Interviewer: What chemical problem does this site on bacterial 3-dehydroquinate dehydratase pose?

Designer: It sets a strand edge, offering backbone hydrogen bonds, beside a helical surface that mixes nonpolar and charged side chains. A binder must suit both at once. All structures and binding effects here are computed estimates, untested by experiment.

Interviewer: The target sequence is: MKILILNGPNLNLIAQRDKSNYGGKDFNIILEELKKEFQDVIFSYFQSNSEGELIDKIHEASKIYDGLIINPGGYAHTSVAIKDALEICKIPKIEVHLSNLAQREDFRQNLLTASSCDGYISGLKDLGYYLAVIAVKRLNSERSYT

The starting 82-residue minibinder is: GDDDDDVDERFRFRLLERAPDFSEGGRYRLVVEADDDDDDDDDLRRRVRRVRRRLRSGSLRLPPALREIVREMLDVILRRLD

Modelled complex:
């Protein structure tokens, strides 16, 4: 099973800043831990600050991968373009939020891109990616029996 | 009300009640929300263990498909919290 993980704007800096200042993890470390936990999954990873690059990767994902895990950063609340790309993409899709934001009520009200995903996971930092893999694997298992 | 006691209620699971036809996509929603108050791994571990006990005992009632997913998620969280 092949899963693509897409991280949107600033998610490369937040992990590095946390590592530098507070002992947080670089996403490459999280990715290696995911590979150890889910040895039956082949992971690919892409991060971009560009809406267009994220859209292009979403378009490619349905042709290459069995599932998509996306953390769109701030685009989760604003990007109709990413929402539409996710809606076109027909593989299982789970959105993840790390949720260091103090404005969770506004965050919930403005989950624009999540409306085109099969679900979302928030408030669990890096653990959210583990749960997203479990969700994608389960959605693929159900799809395989159709 | 429900079985919600005086413990933190910021960890919840939600799934659409319809049995999904996964070929139809987009009608099936999984929502997992937790408060990002994660300043204490021991506190999160305690909450997750309690939810798992309630799931195993039947006092937390979930549809069978969601029960399996939630059980796997709880086990992974506990493994990662050491």
């Amino acid at each position: 099973m092949k899963i693509l993980i897409l991280n949107g704007p600033n998610l490369n800096l937040i992990a590095q800043r946390d590592k530098s200042n507070y002992g947080g993890k670089d996403f490459n470390i999280i990715l290696e831990e995911l590979k150890k936990e889910f040895q039956d999954v082949i992971f690919s990873y892409f991060q971009s600050n560009s809406e267009g690059e994220l859209i292009d990767k979403i378009h490619e994902a349905s042709k290459i991968y069995d599932g998509l895990i996306i953390n769109p950063g701030g685009y989760a609340h604003t990007s109709v373009a990413i929402k539409d790309a996710l809606e076109i993409c027909k593989i299982p899709k789970i959105e993840v939020h790390l949720s260091n934001l103090a404005q969770r009520e506004d965050f919930r009200q403005n989950l624009l891109t999540a409306s085109s995903c099969d679900g979302y996971i928030s408030g669990l930092k890096d653990l959210g990616y583990y749960l997203a893999v479990i969700a994608v694997k389960r959605l693929n298992s159900e799809r395989s029996y159709t | 009300g429900d079985d919600d006691d005086d413990v933190d209620e910021r960890f919840r699971f939600r799934l659409l009640e319809r049995a999904p036809d996964f070929s139809e996509g987009g009608r099936y929603r999984l929502v997992v929300e937790a408060d990002d108050d994660d300043d204490d791994d021991d506190d999160l571990r305690r909450r997750v263990r309690r939810v798992r006990r309630r799931l195993r005992s039947g006092s937390l009632r979930l549809p069978p498909a969601l029960r399996e997913i939630v059980r796997e998620m709880l086990d992974v969280i506990l493994r990662r919290l050491d």

How do they meet?

Designer: The binder's second strand pairs with target D118, Y120 and S122, while its second helix lies against target Y130, L131, I134 and R138. Each variant is built on and compared with the incumbent, the best design so far.

Interviewer: What does R29F do on the binder's second strand?

Designer: The calculation is indifferent, so arginine stays. It only grazes target A114, S115 and D118, whereas phenylalanine rests against A114, D118, G119 and Y120. That extra packing alone brings no advantage.

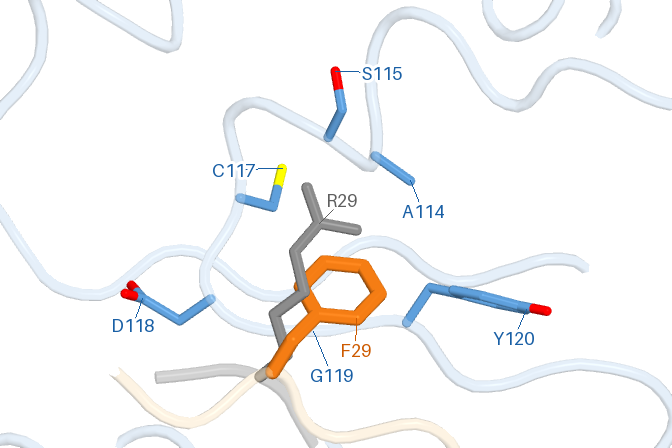
R29F near target A114 and D118 to Y120, with the old side chain gray, the new one orange and target residues blue. Each close-up shows one of several predicted models, with close polar atoms joined by dashes; the description keeps to bonds found in a majority of the models.

Interviewer: And L44A, in the first helix?

Designer: It is strongly disfavored by the calculation, with no reliable binding arrangement predicted. Leucine merely brushes target L127, which hardly explains this. Its bulk may support the binder's own fold.

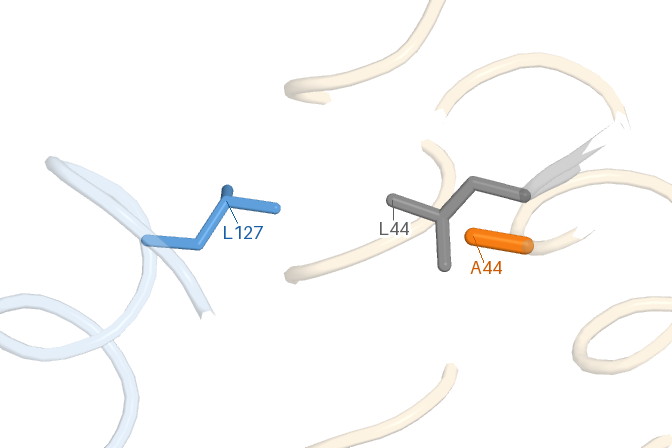
L44A beside target L127.

Interviewer: How does E33V fare on the second strand?

Designer: It comes out level and is not kept. The binder's glutamate packs against and hydrogen-bonds to target Y120, while valine just skims Y120 and S122. That hydrogen bond appears dispensable.

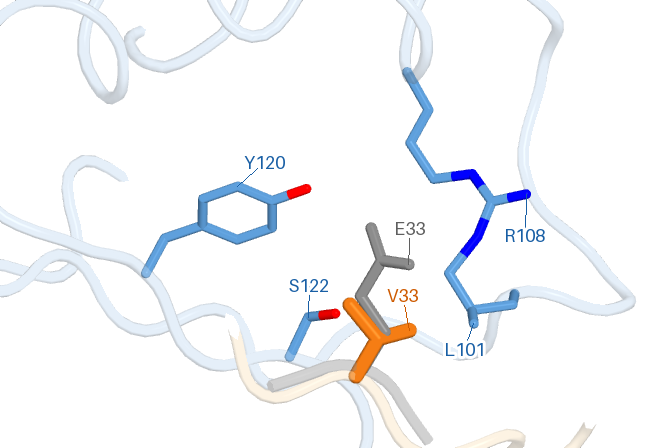
E33V near target Y120 and S122.

Interviewer: What about R29Y+V76M, spanning strand and helix?

Designer: The calculation favors the pair, which becomes the incumbent. Tyrosine replaces arginine's glancing contacts with packing on target D118, G119 and Y120 and a hydrogen bond to the A114 backbone. Methionine keeps valine's contacts with target Y130 and I134 and also reaches E37, F38 and L131. Its long, flexible chain plausibly suits this largely nonpolar patch, but neither edit can take sole credit.

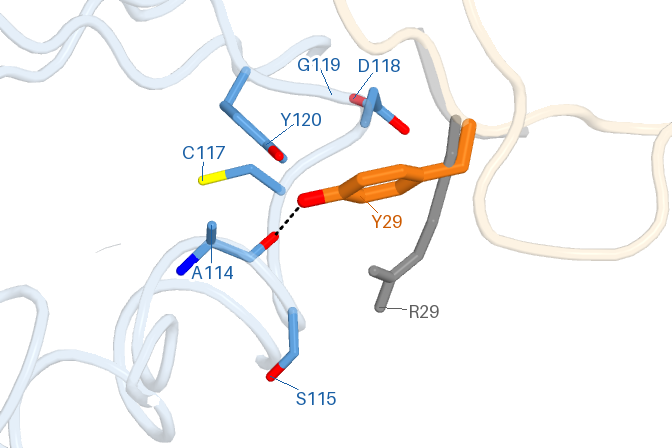
R29Y near target A114 and D118 to Y120.

Interviewer: What follows from D35Q, in the loop after the strand?

Designer: The prediction hardly moves, and the incumbent stands. Aspartate has no consistent partner, and glutamine makes only marginal contact with target L101, R104 and G123.

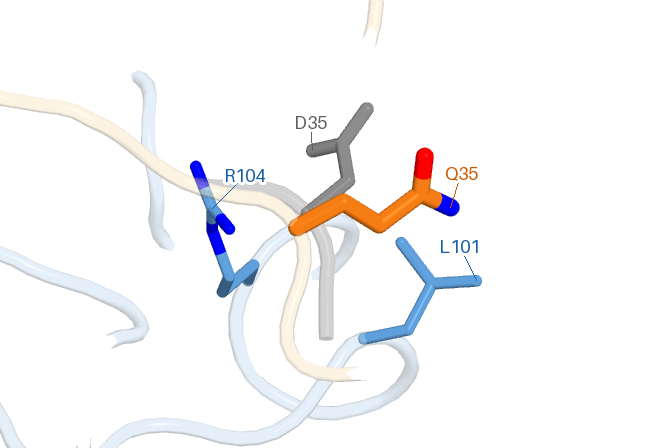
D35Q near target L101 and R104.

Interviewer: And E68D, in the second helix?

Designer: It is neither favored nor disfavored, so glutamate remains. Both acids sit at the fringe of target R138. A salt bridge appears elsewhere, between binder D36 and target R104, without evident benefit.

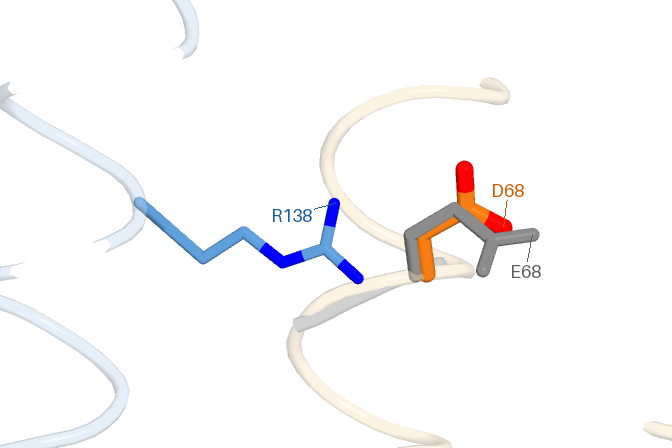
E68D beside target R138.

Interviewer: How does V32F+A34S do on the second strand?

Designer: The calculation disfavors it, and both edits are dropped. The binder shifts: phenylalanine keeps valine's backbone bond to target S122, loses that to Y120, and packs on L124 instead of I121. Serine gives up alanine's bond to S122 and its packing on G123 and L124. Binder L30 also loses its bond to target D118. Disrupted strand pairing is the likely cost, though either edit could be responsible.

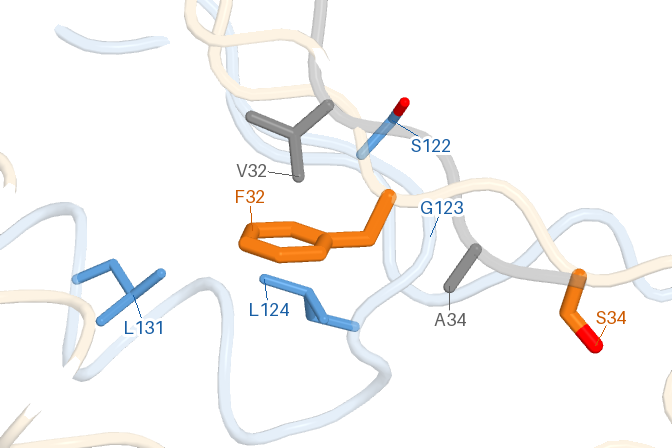
V32F+A34S near target S122, G123 and L124, with the old binder laid onto the new pose.

Interviewer: What happens with L30K, on the same strand?

Designer: This variant is heavily disfavored, and no dependable complex emerges. Leucine's backbone bonds to target D118 and Y120. Lysine could in principle do likewise, so the trouble may be burying a charge where the strands meet.

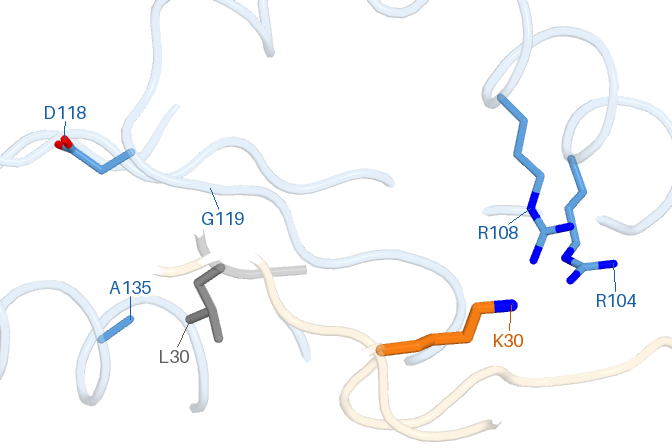
L30K near target D118, G119 and A135, with the variant laid onto the earlier design's pose.

Interviewer: And E72F, in the second helix?

Designer: The calculation disfavors it sharply and cannot place the binder with confidence. Glutamate packs on target I134 and forms a salt bridge with R138. Phenylalanine cannot supply that charge, and its ring may crowd the interface.

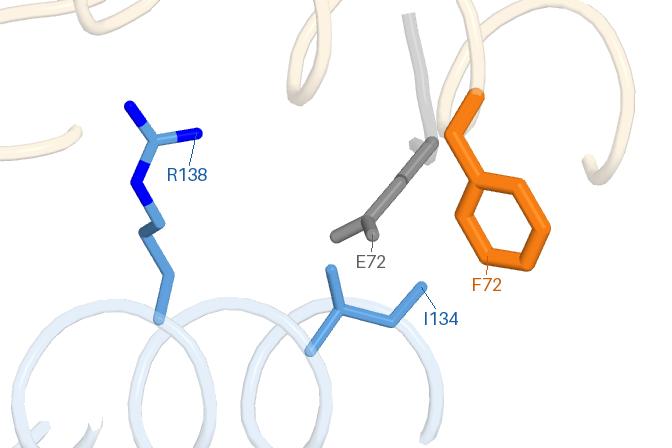
E72F near target I134 and R138.

Interviewer: What about R80L, further along that helix?

Designer: It is a draw, so arginine stays. Leucine preserves packing on target L127 and Y130 but loses salt bridges to target E33 and E37 and a hydrogen bond to Y130. Those polar contacts may add little, perhaps because water competes for them.

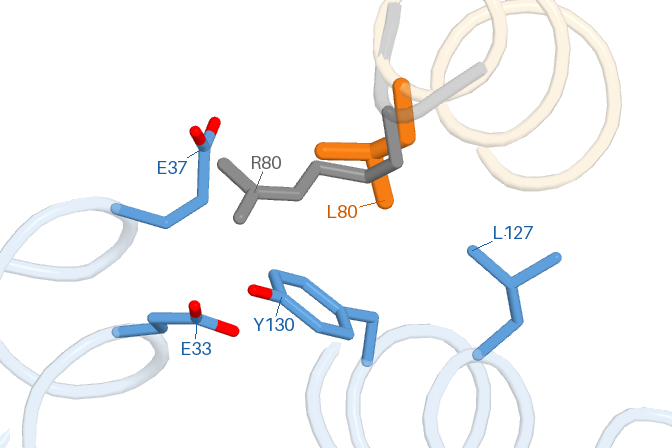
R80L among target E33, E37, L127 and Y130.

Interviewer: How does A34Y fare on the second strand?

Designer: It is favored by the calculation and joins the incumbent. Like alanine, tyrosine makes a backbone bond to target S122 and packs on G123 and L124. Elsewhere, binder I69 gains contact with target A135. The ring may cover the target loop more fully, although its partners are unchanged.

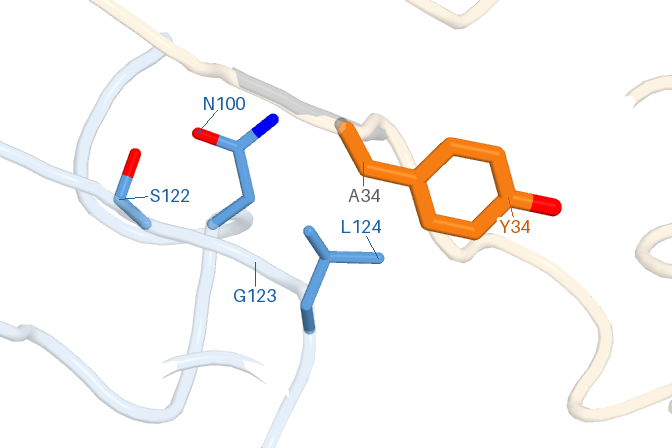
A34Y near target N100, S122, G123 and L124.

Interviewer: And L30I+E68D?

Designer: The calculation sees no real difference, and neither is kept. Isoleucine retains the backbone bonds to target D118 and Y120, while aspartate, like glutamate, only grazes R138. Set beside lysine, this suggests position 30 needs a nonpolar side chain but tolerates another shape.

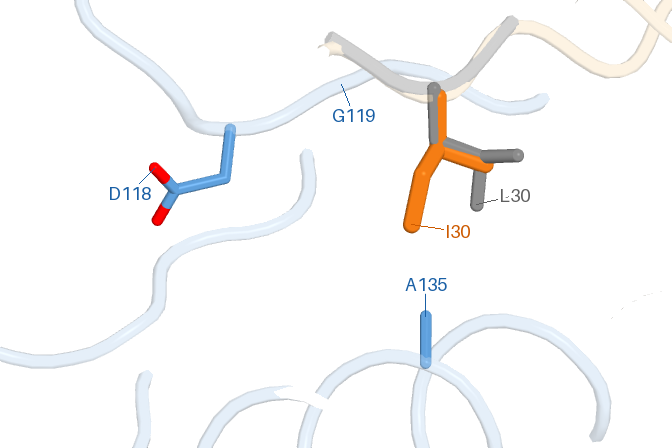
L30I near target D118, G119 and A135.

Interviewer: What does R10G do in its loop?

Designer: The calculation favors it, so glycine is carried forward. Neither residue holds a steady target contact. Binder R27 gains a salt bridge to target D118, while binder D36 and D39 lose theirs to target K125. These exchanges offer no clear explanation; glycine may ease the loop's backbone geometry.

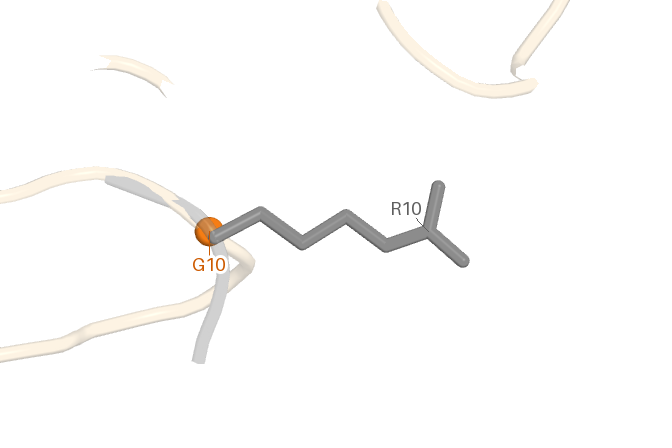
R10G, with no target residue close enough to draw.

Interviewer: And A19S, another loop edit?

Designer: It is neutral, and alanine remains. Neither side chain engages the target. Binder R27 loses both its salt bridge to target D118 and its like-charge proximity to R143.

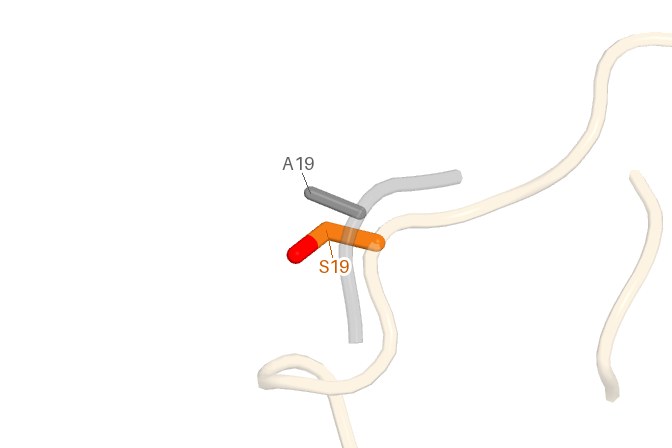
A19S, with no target residue near enough to show.

Interviewer: What comes of Y29F?

Designer: The two designs are about even, so tyrosine stays. Phenylalanine keeps the packing on target A114 and C117 through Y120 but loses the hydrogen bond to A114. The hydroxyl therefore seems unnecessary.

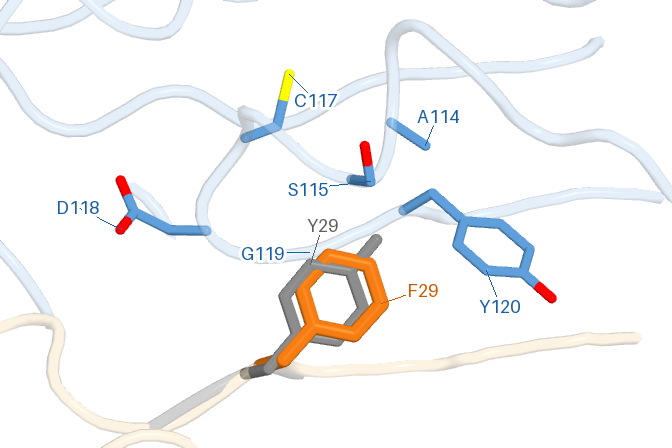
Y29F near target A114 and C117 to Y120.

Interviewer: How does R80L fare on the present incumbent?

Designer: Again the calculation has no preference, and arginine is retained. The salt bridge to target E37 and hydrogen bond to Y130 disappear, while packing on L127 and Y130 persists.

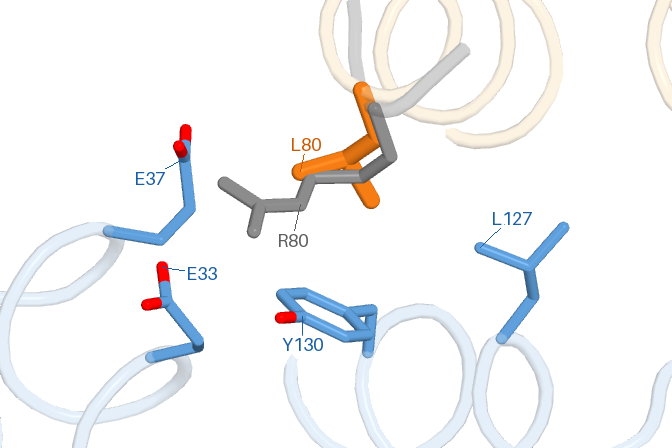
R80L beside target E33, E37, L127 and Y130.

Interviewer: And R27N, in the loop before the second strand?

Designer: The result is essentially unchanged, and the edit is set aside. Arginine pairs with target D118 but also presses against positively charged R143; asparagine engages neither. Losing an attraction and a repulsion together may balance out.

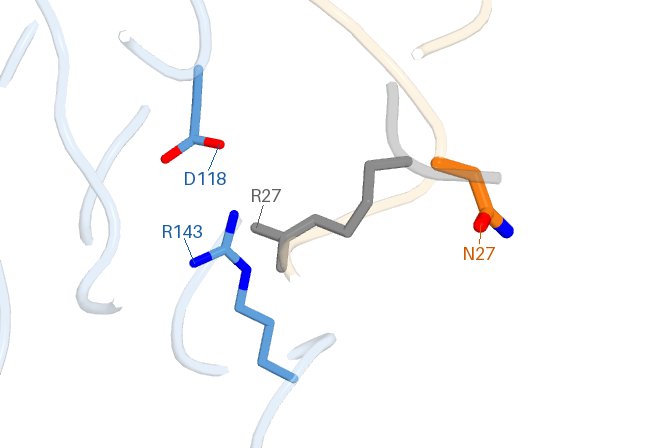
R27N near target D118 and R143.

Interviewer: What about Y28F+I69E, on strand and helix?

Designer: The pair is strongly disfavored, leaving no trustworthy pose. Tyrosine only brushes target D118, while isoleucine packs on R138. Glutamate might seem a natural partner for arginine, but it removes nonpolar surface and adds charge near binder E68 and E72. That is a plausible cause, though the lost tyrosine hydroxyl could also matter.

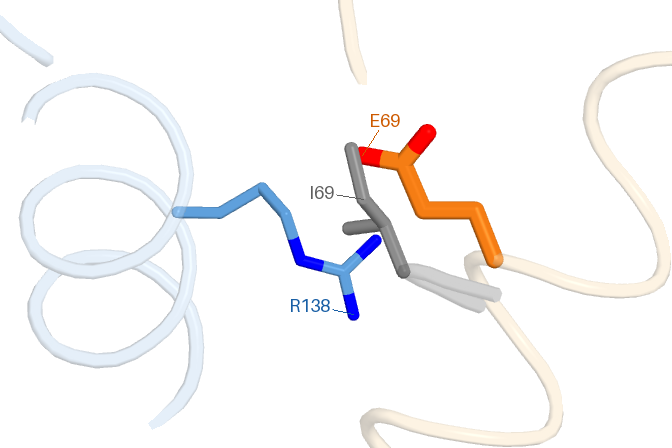
I69E beside target R138.

Interviewer: And A65L, in the second helix?

Designer: This edit is favored by the calculation and is kept. Alanine makes no lasting contact, whereas leucine packs on target E142, probably against the carbon portion of its side chain, extending the helix interface. Binder R27 meanwhile loses its bridge to target D118 and its proximity to R143.

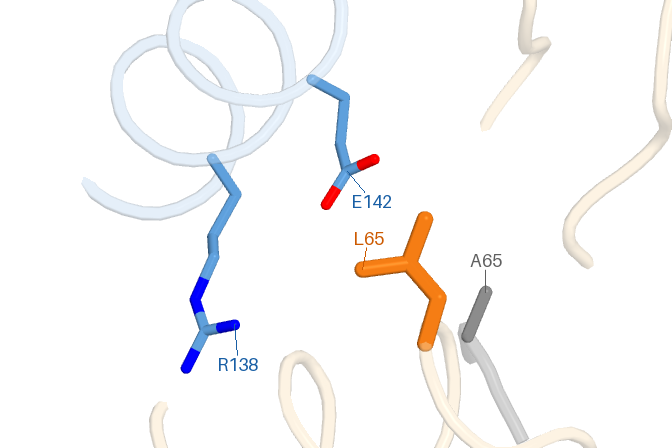
A65L near target R138 and E142.

Interviewer: Which design is best overall?

Designer: The one carrying R10G+R29Y+A34Y+A65L+V76M. The calculation favors it over the start by a large margin and models its interface confidently.

Its sequence is: GDDDDDVDEGFRFRLLERAPDFSEGGRYYLVVEYDDDDDDDDDLRRRVRRVRRRLRSGSLRLPPLLREIVREMLDMILRRLD

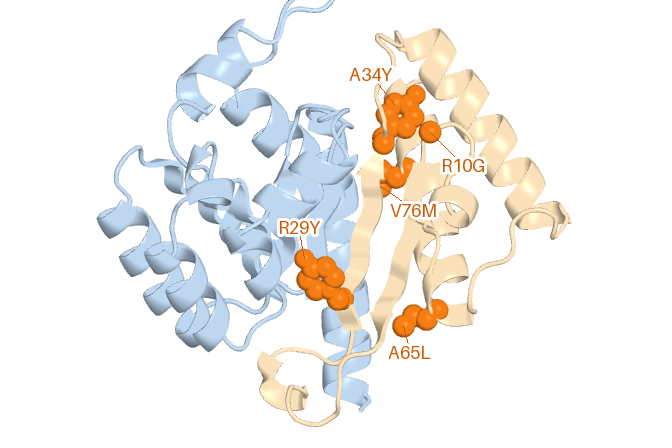
The final complex, with the target pale blue, the binder pale orange and side chains that differ from the start as orange spheres.

Interviewer: What does this target want from a binder?

Designer: The predictions favor intact backbone pairing from binder positions 30, 32 and 34 to target D118, Y120 and S122, with leucine or isoleucine at 30, valine at 32 and tyrosine at 34. Either tyrosine or phenylalanine serves at 29.

On the helix, the favored design presents nonpolar L65, I69, M73, M76 and I77 to the target surface from Y130 to E142, with E72 meeting target R138. Away from the main contacts, the predictions favor glycine at 10 and leucine at 44, while the polar contacts of binder positions 27, 33 and 80 appear individually expendable.

They argue against lysine at 30, phenylalanine in place of E72, shrinking L44, and the combinations V32F+A34S and Y28F+I69E.